# Fitting a helical minibinder to a snake venom snaclec

How does a small protein grip a surface that mixes aromatic rings, charged side chains and exposed backbone? Nonpolar groups gain from being covered, but a polar group that gives up its water needs a well-placed partner in return. This is the problem posed by our site on subunit A of the snaclec coagulation factor IX-binding protein from Colubroidea snakes.

Target sequence: DCPSGWSSYEGHCYKPFKLYKTWDDAERFCTEQAKGGHLVSIESAGEADFVAQLVTENIQNTKSYVWIGLRVQGKEKQCSSEWSDGSSVSYENWIEAESKTCLGLEKETGFRKWVNIYCGQQNPFVCEA

Starting binder: GRRRYRRLTARQVQAVLDLQDDLQAFYRTFDARMRAYGEANPGRADEARRIRQAFFRLFERVMDTPSAILKANPEIAAAIGDDPDLLDLQ

Structure prediction before any mutation:
Amino acid sequence: DCPSGWSSYEGHCYKPFKLYKTWDDAERFCTEQAKGGHLVSIESAGEADFVAQLVTENIQNTKSYVWIGLRVQGKEKQCSSEWSDGSSVSYENWIEAESKTCLGLEKETGFRKWVNIYCGQQNPFVCEA
Amino acid sequence: GRRRYRRLTARQVQAVLDLQDDLQAFYRTFDARMRAYGEANPGRADEARRIRQAFFRLFERVMDTPSAILKANPEIAAAIGDDPDLLDLQ
């Protein structure tokens, strides 16, 4: 079962935090809140819907973005996604050049669309464990 | 130098949070328009990419100030996050 104050979905535990932290600080915070804690990873439409509802119900400030656990880093992620067979439609130099973009959920889309956000912006976030 | 760590009211801290969102939205709009221009004009795609990169570096600099202000006012920011109704009482 999940720790007190955490919500359960398909074997994982989730908790939204109404704090304002950079992506790095939020990820570190999540690792400190629970064993195996991280910023949320969204790997299915069902999980996306659950997280969107969780955010909507629990984060009622005016902030437009909520952090999730994906960060665009140059070498490893670009090599695995952009050059697999030369058929990539990825942001070849865009991601590499910016290097410090992180992903969040956008309020205007009901927290369902992922958008690239400057990693140094302070936003609320969702931890998963 | 300039004062970066003045104590602020809850309403002022909220304005800084709003400013961050506004700046991010502006950057996203500019970046999307330049990307669309580069896609529509393949012979100038490298130029469009360089402009997008230069603007992102400027955007990073612009974001430094609101980020520092929020870091200097952690208790007020936490209180707003915990109870947004504090702004209605101001």

All structures and binding effects here are computed, not measured, and may be mistaken.

The 90-residue binder meets the target with two helices. Each candidate carries a few swaps and is compared with the incumbent, the best design so far. Target residues are always labelled as such; all others belong to the binder.

## Q14E, P74E and I80P

Q14E with P74E and I80P: probably a neutral change in predicted binding. On helix 1, position 14 gives up its hydrogen bond to target T62. On helix 2, E74 grazes target Y20 and K21, while P80 loses a faint contact with target Y20. The pose shifts, but these contacts appear to matter little on balance.

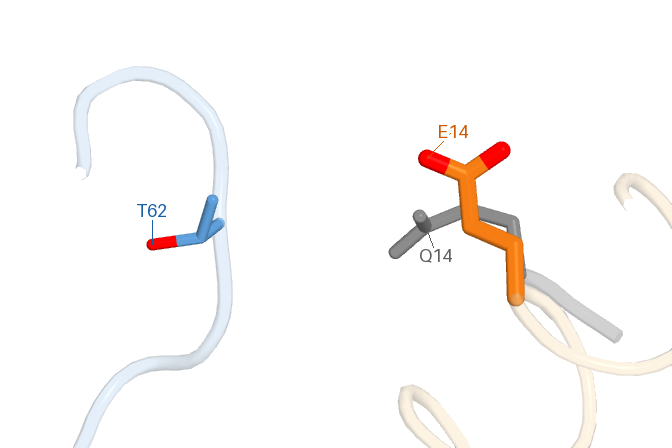
Q14E beside target T62, with the old side chain in gray, the new one in orange and target residues in blue. Only one of the repeated predictions is pictured each time, with dashes for its possible hydrogen bonds; the text follows the consensus of the predictions, so the two can differ.

## Y27K and R52K

If Y27K and R52K are made, the binder is predicted to bind equally well. Position 27 on helix 1, previously free of steady contacts, forms a salt bridge with target E98. On helix 2, the shorter K52 leaves target W94, against which arginine rested. Gain and loss may cancel.

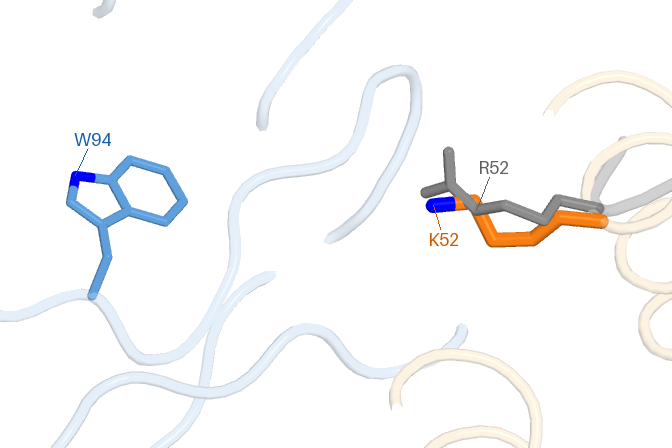
R52K near target W94.

## E60D and D82L

Predicted binding by the E60D, D82L variant trails that of the incumbent. E60 on helix 2 lies against target Y118; aspartate, one methylene shorter, hardly reaches it, and F59 loses the ring too. In a loop, L82 trades a faint contact with target K18 for one with target L19. Poorer coverage of the tyrosine is a plausible cost.

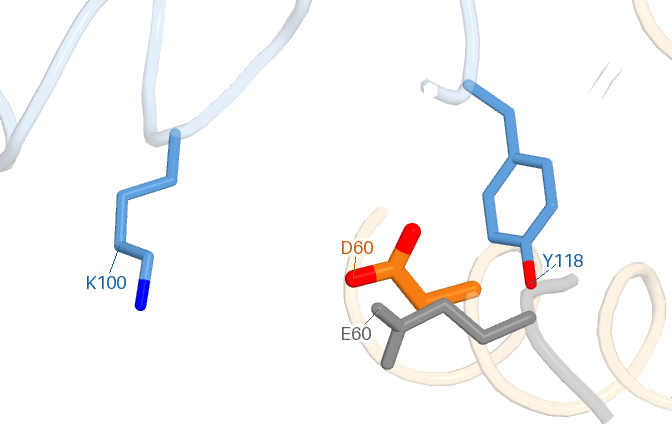
E60D with target K100 and Y118.

## Q24W and S67H

The Q24W, S67H variant seems, in the model, to bind about as strongly as the incumbent. Q24 on helix 1 touches target Y65 and I117 and hydrogen-bonds to the backbone of target N116 and Y118. Tryptophan drops the bond to target Y118 but covers more surface, perhaps in compensation. H67 on helix 2 still bonds to target Q122 but loses serine's bond to the target G120 backbone.

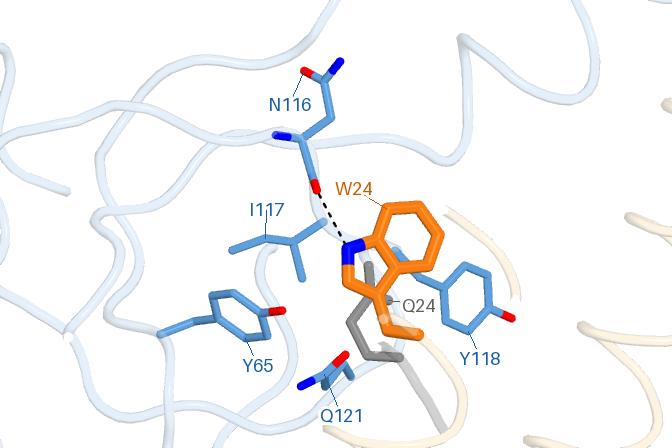
Q24W among target Y65, N116, I117 and Y118.

## D21E and D31E

The predicted verdict on D21E with D31E is greatly reduced binding. D21 on helix 1 forms a salt bridge with target K63, hydrogen-bonds to target S64 and Q121, and touches target Y65. Of those polar links, glutamate keeps only the ones to target S64, suggesting that length matters as well as charge. E31, unlike D31, also approaches the like-charged target E96.

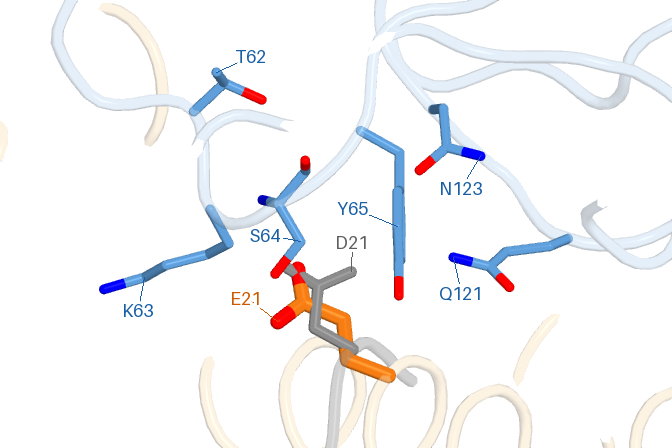
D21E with target K63, S64, Y65 and Q121.

## F56R, S67H and A77W

F56R with S67H and A77W: probably a worse binder, by prediction. On helix 2, R56 abandons target Y118 for a salt bridge with target E98 and bonds to nearby backbone. H67 still bonds to target G120 and Q122, and W77 settles against target Y20 and Q122. The pose shifts and D21 loses a bond to target S64, so new contacts may come at the expense of better ones.

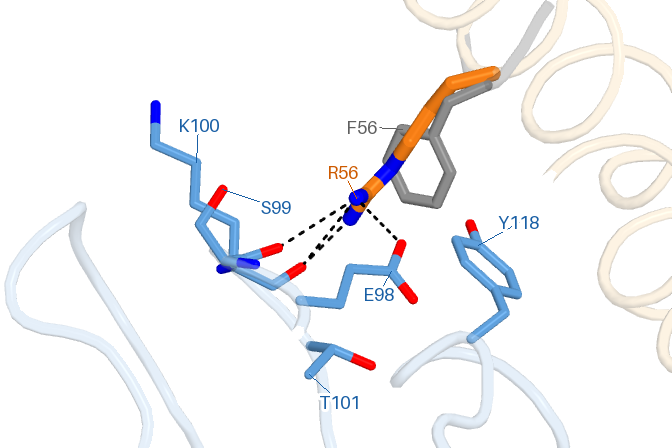
F56R with target E98, S99, K100 and Y118.

## L58V, P66L and P74E

If L58V, P66L and P74E are made, the binder is expected to bind better. None of these helix 2 positions grips the target before or after, though E74 brushes target Y20. Elsewhere, E60 gains a hydrogen bond to target Y118, D64 rests on that ring and M63 meets target Q121, while some bonds to target Q122 go. Prolines strain helices, so replacing them may let this one sit better, but no swap is isolated. This candidate becomes the incumbent, with all three swaps.

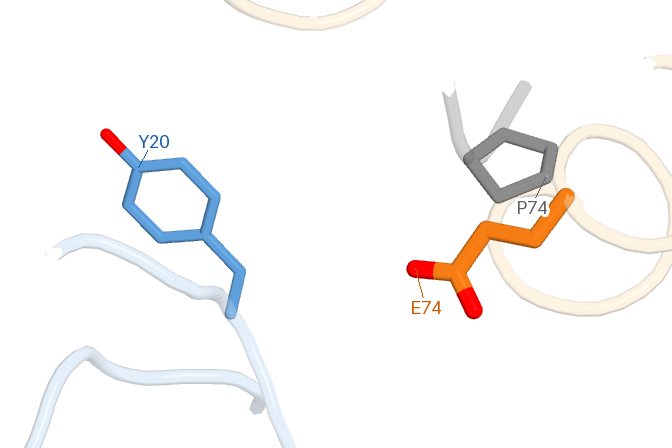
P74E near target Y20.

## F56L, E60M and D64S

Computed binding by the F56L, E60M, D64S variant falls short of the incumbent's. All three original residues touch target Y118. L56 moves to target I95, M60 keeps the contact but loses the hydrogen bond, and S64 keeps the bond but loses the close packing. The pose shifts, perhaps because the ring is less snugly held.

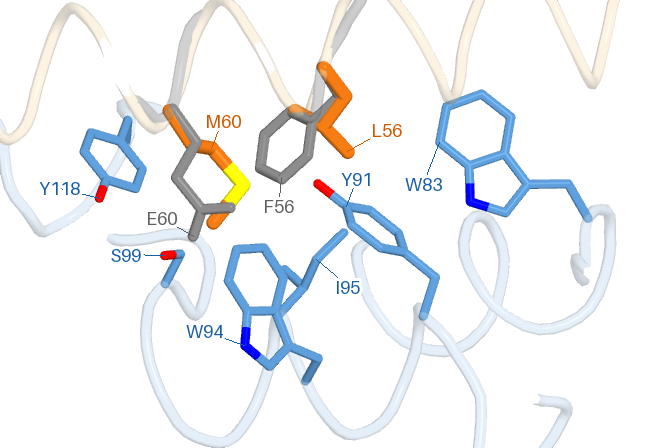
F56L and E60M with target I95 and Y118, the old binder laid onto the new pose.

## R28E and F59Q

The R28E, F59Q variant appears, in the model, to bind far less strongly than the incumbent. R28 on helix 1 pairs with target E106 and leans on target V115; reversing its charge loses both and probably invites repulsion. On helix 2, Q59 scarcely meets target Y118, which phenylalanine covered. The pose shifts, and D21 loses its salt bridge. Either swap could be responsible.

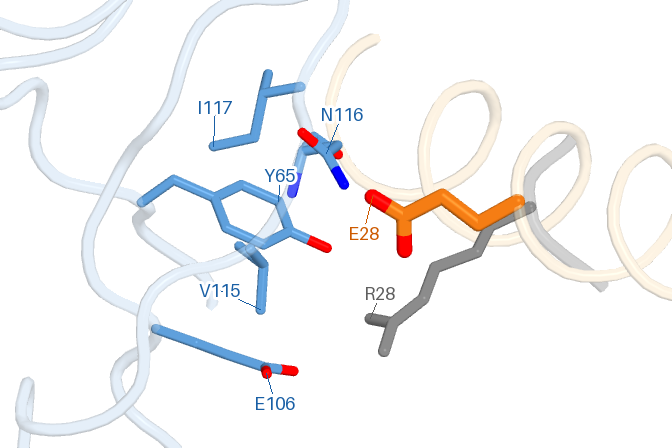
R28E with target Y65, E106, V115 and N116.

## Q20N, R49V and M63Y

The computed verdict on Q20N, R49V and M63Y is sharply reduced binding. In the incumbent, Q20 touches target Q121, R49 on helix 2 touches target W94, and M63 spans target Y118 and Q121. Shortening two side chains and enlarging the third may spoil the fit, but the variant has no reliable pose from which to tell.

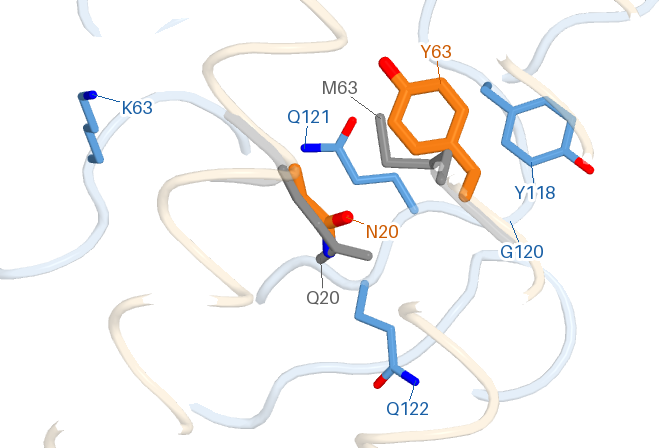
Q20N and M63Y with target Y118, Q121 and Q122.

## Q14E and L89E

Q14E with L89E: probably a better binder, by prediction. E14 loosens its contact with target T62, and loop position 89 has no steady contact either way. Elsewhere, Q53 engages target I95 and the target E96 backbone, and F56 reaches target K100, although E60 loses its bond to target Y118. The swapped residues' own contacts do not explain the gain, and Q14E appeared earlier in a neutral candidate. Both swaps carry forward in the new incumbent.

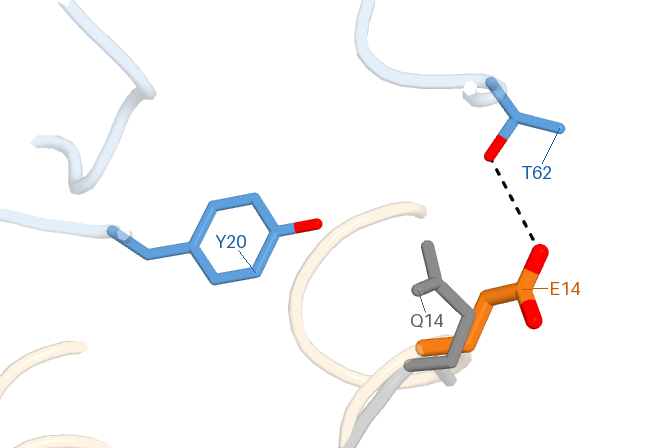
Q14E with target Y20 and T62.

## D18G and S67L

If D18G and S67L are made, the binder is predicted to bind worse. G18 loses a faint contact with target T62, and glycine tends to loosen a helix. L67 touches target T22 and Q122 but lacks the hydroxyl with which serine bonded to the target G120 backbone. R52 and Q53 also lose bonds to target backbone, so the cost may be spread out.

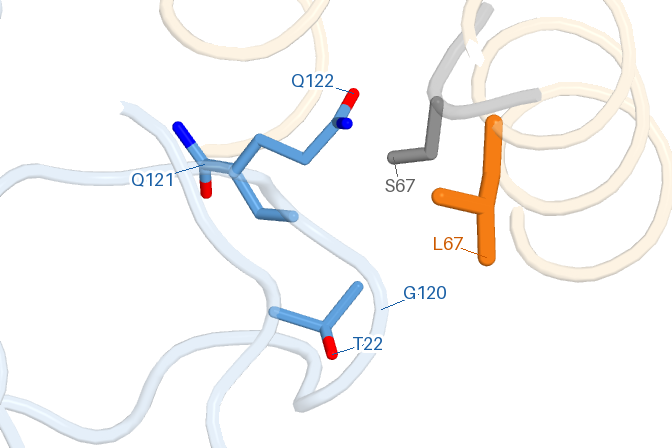
S67L with target T22, G120 and Q122.

## Q20Y, D64S and S67T

Predicted binding by the Q20Y, D64S, S67T variant lags far behind the incumbent's. The tyrosine at binder position 20 bonds to the backbone of target G120 instead of target Q122. T67 keeps its bond to target G120 but leaves target Q122, and binder S64 nearly loses target Y118. The pose shifts, possibly from crowding at this target loop.

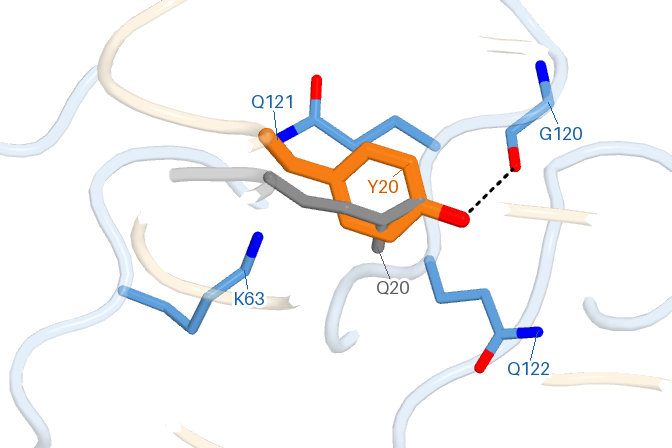
Q20Y with target G120, Q121 and Q122.

## L17H, D21E and Q53N

It seems from the model that the L17H, D21E, Q53N variant binds much less strongly than the incumbent. On helix 1, H17 keeps leucine's contact with target Y20 but not with target K63. N53 keeps its bond to target E96 but leaves target I95. E21 again misses the salt bridge and the bond to target Q121, strengthening the inference that glutamate is too long here.

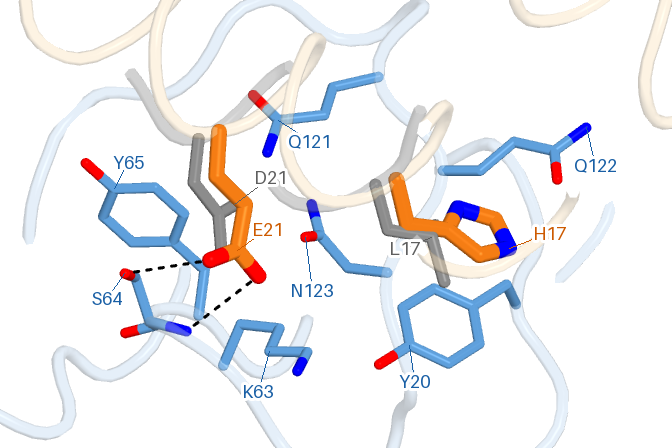
D21E and L17H with target Y20, K63, S64 and Q121.

## L17K, R52K and S67Q

The verdict on L17K, R52K and S67Q is a steep fall in predicted binding. No trustworthy pose emerges. In the incumbent, L17 rests against target Y20 and K63, R52 bonds to the target N93 backbone, and S67 fits against target G120 and Q122. A lysine beside target K63 might be repelled, but the cause remains open.

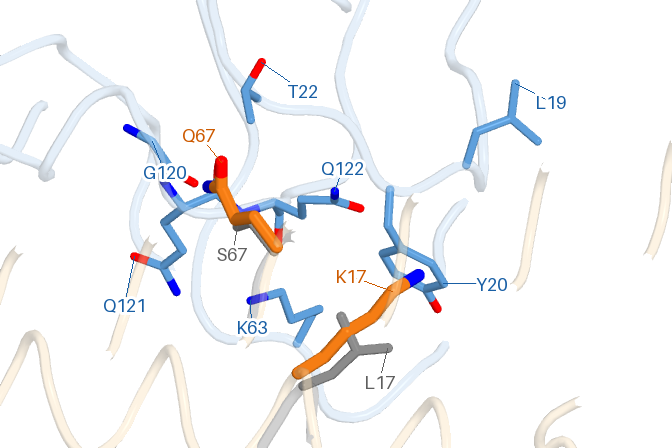
S67Q and L17K with target Y20, K63, G120 and Q122, the variant laid onto the earlier design's pose.

## Q24N, Q53R and K71R

Q24N with Q53R and K71R: probably a worse binder, by prediction. N24 retains glutamine's contacts, and R71 on helix 2 retains the salt bridge to target D25. R53 trades a backbone bond for a salt bridge with target E96, while R57 loses its own bridge to that residue. The arginines may compete, though the contacts explain the decline only weakly.

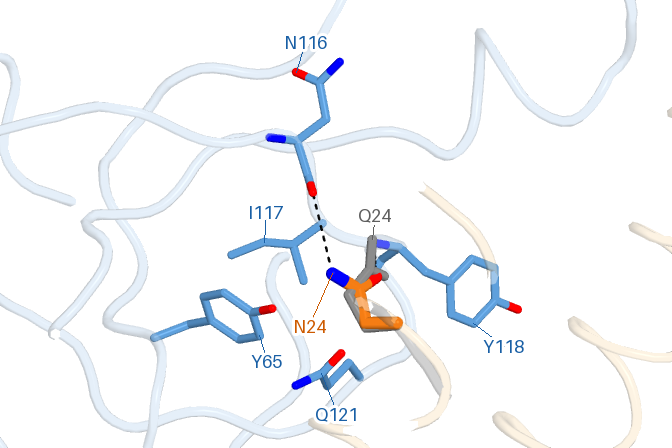
Q24N among target Y65, N116, I117 and Y118.

## D21T, Q24M and F56Y

If D21T, Q24M and F56Y are made, the binder is expected to bind worse. Uncharged T21 still bonds to target Q121 but loses the salt bridge and the bonds to target S64. M24 fills glutamine's place without its backbone bonds. Y56 keeps target Y118 but leaves target E96, A97 and K100. Each loss could contribute.

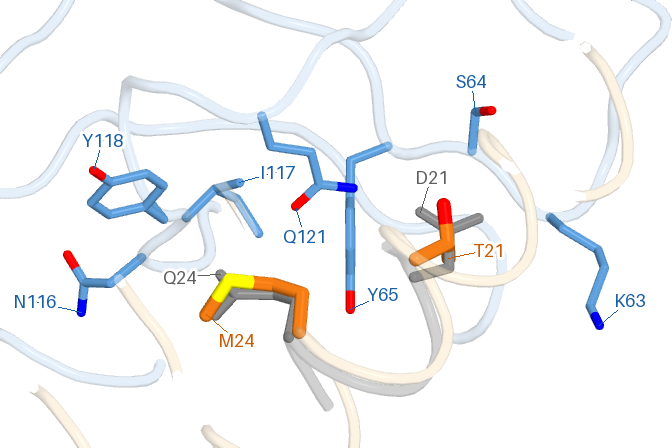
D21T and Q24M with target K63, S64, Y65 and Y118.

## A15G, M34L and I80E

Modelled binding by the A15G, M34L, I80E variant resembles that of the incumbent. Positions 15 and 34 on helix 1 and 80 on helix 2 make no steady target contact before or after, which probably explains the tolerance.

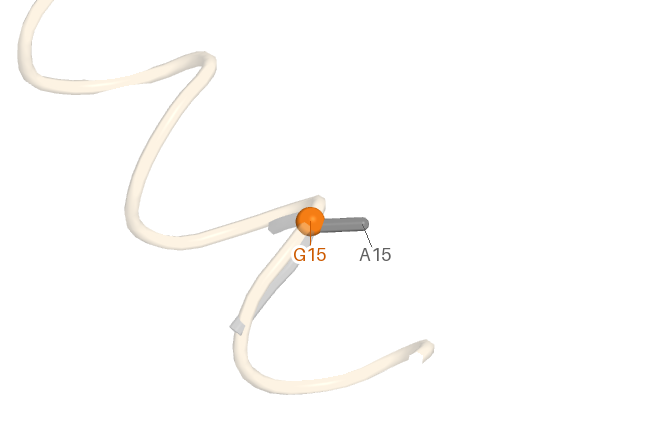
A15G, with no target residue close enough to be drawn.

## D21I and E39D

The D21I, E39D variant seems, in the model, to bind less strongly than the incumbent. I21 touches target K63 and S64 but offers them no polar partner. On helix 1, the shorter D39 loses glutamate's contact with target V89 and its bond to target N93. The pose shifts, plausibly because the helix is loosened at both places.

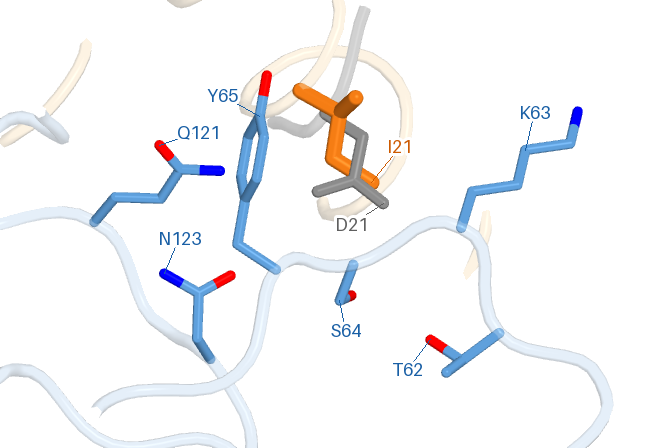
D21I with target K63, S64, Y65 and Q121.

## What this target wants from a binder

The best design carries Q14E, L58V, P66L, P74E and L89E, and is predicted to bind far better than the starting one.

Final binder: GRRRYRRLTARQVEAVLDLQDDLQAFYRTFDARMRAYGEANPGRADEARRIRQAFFRVFERVMDTLSAILKANEEIAAAIGDDPDLLDEQ

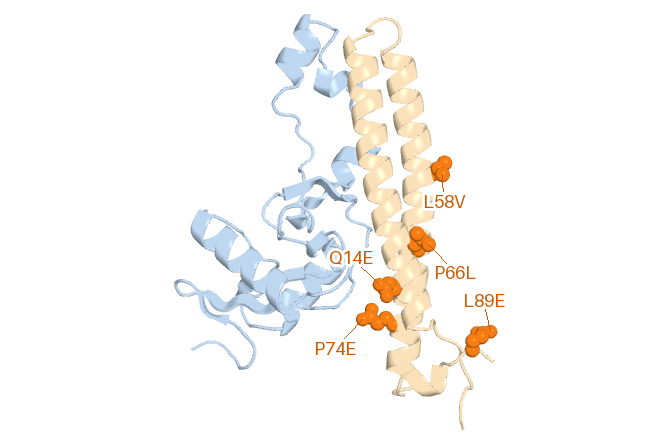
The whole final complex, target in pale blue and binder in pale orange, with side chains that differ from the start as orange spheres.

Of the swapped residues, only E74 ends with a firm target contact, a salt bridge to target K21, so the gains appear largely indirect. Because swaps always come in groups, preferences at single positions remain inferences.

On helix 1, the predictions favor a short acid at 21, serving target K63, S64 and Q121; every candidate with glutamate, threonine or isoleucine there fares worse. They also favor nonpolar L17 beside it, glutamine at 20 and positive R28 opposite target E106. Position 24 suits a side chain that both touches target Y65 and bonds to backbone: glutamine, or possibly tryptophan.

On helix 2, they favor enclosing target Y118 with nonpolar F56, F59 and M63, plus E60 and D64. Small, polar S67 suits the target loop at G120 to Q122, though histidine is tolerated in one combination. R52 and Q53 supply bonds to target backbone, while R57 and K71 meet target acids.

The predicted pitfalls are uncovering target Y118, placing like charges together, and assuming that the same charge at a different length will serve. A new contact is probably worth having only if the established ones survive it.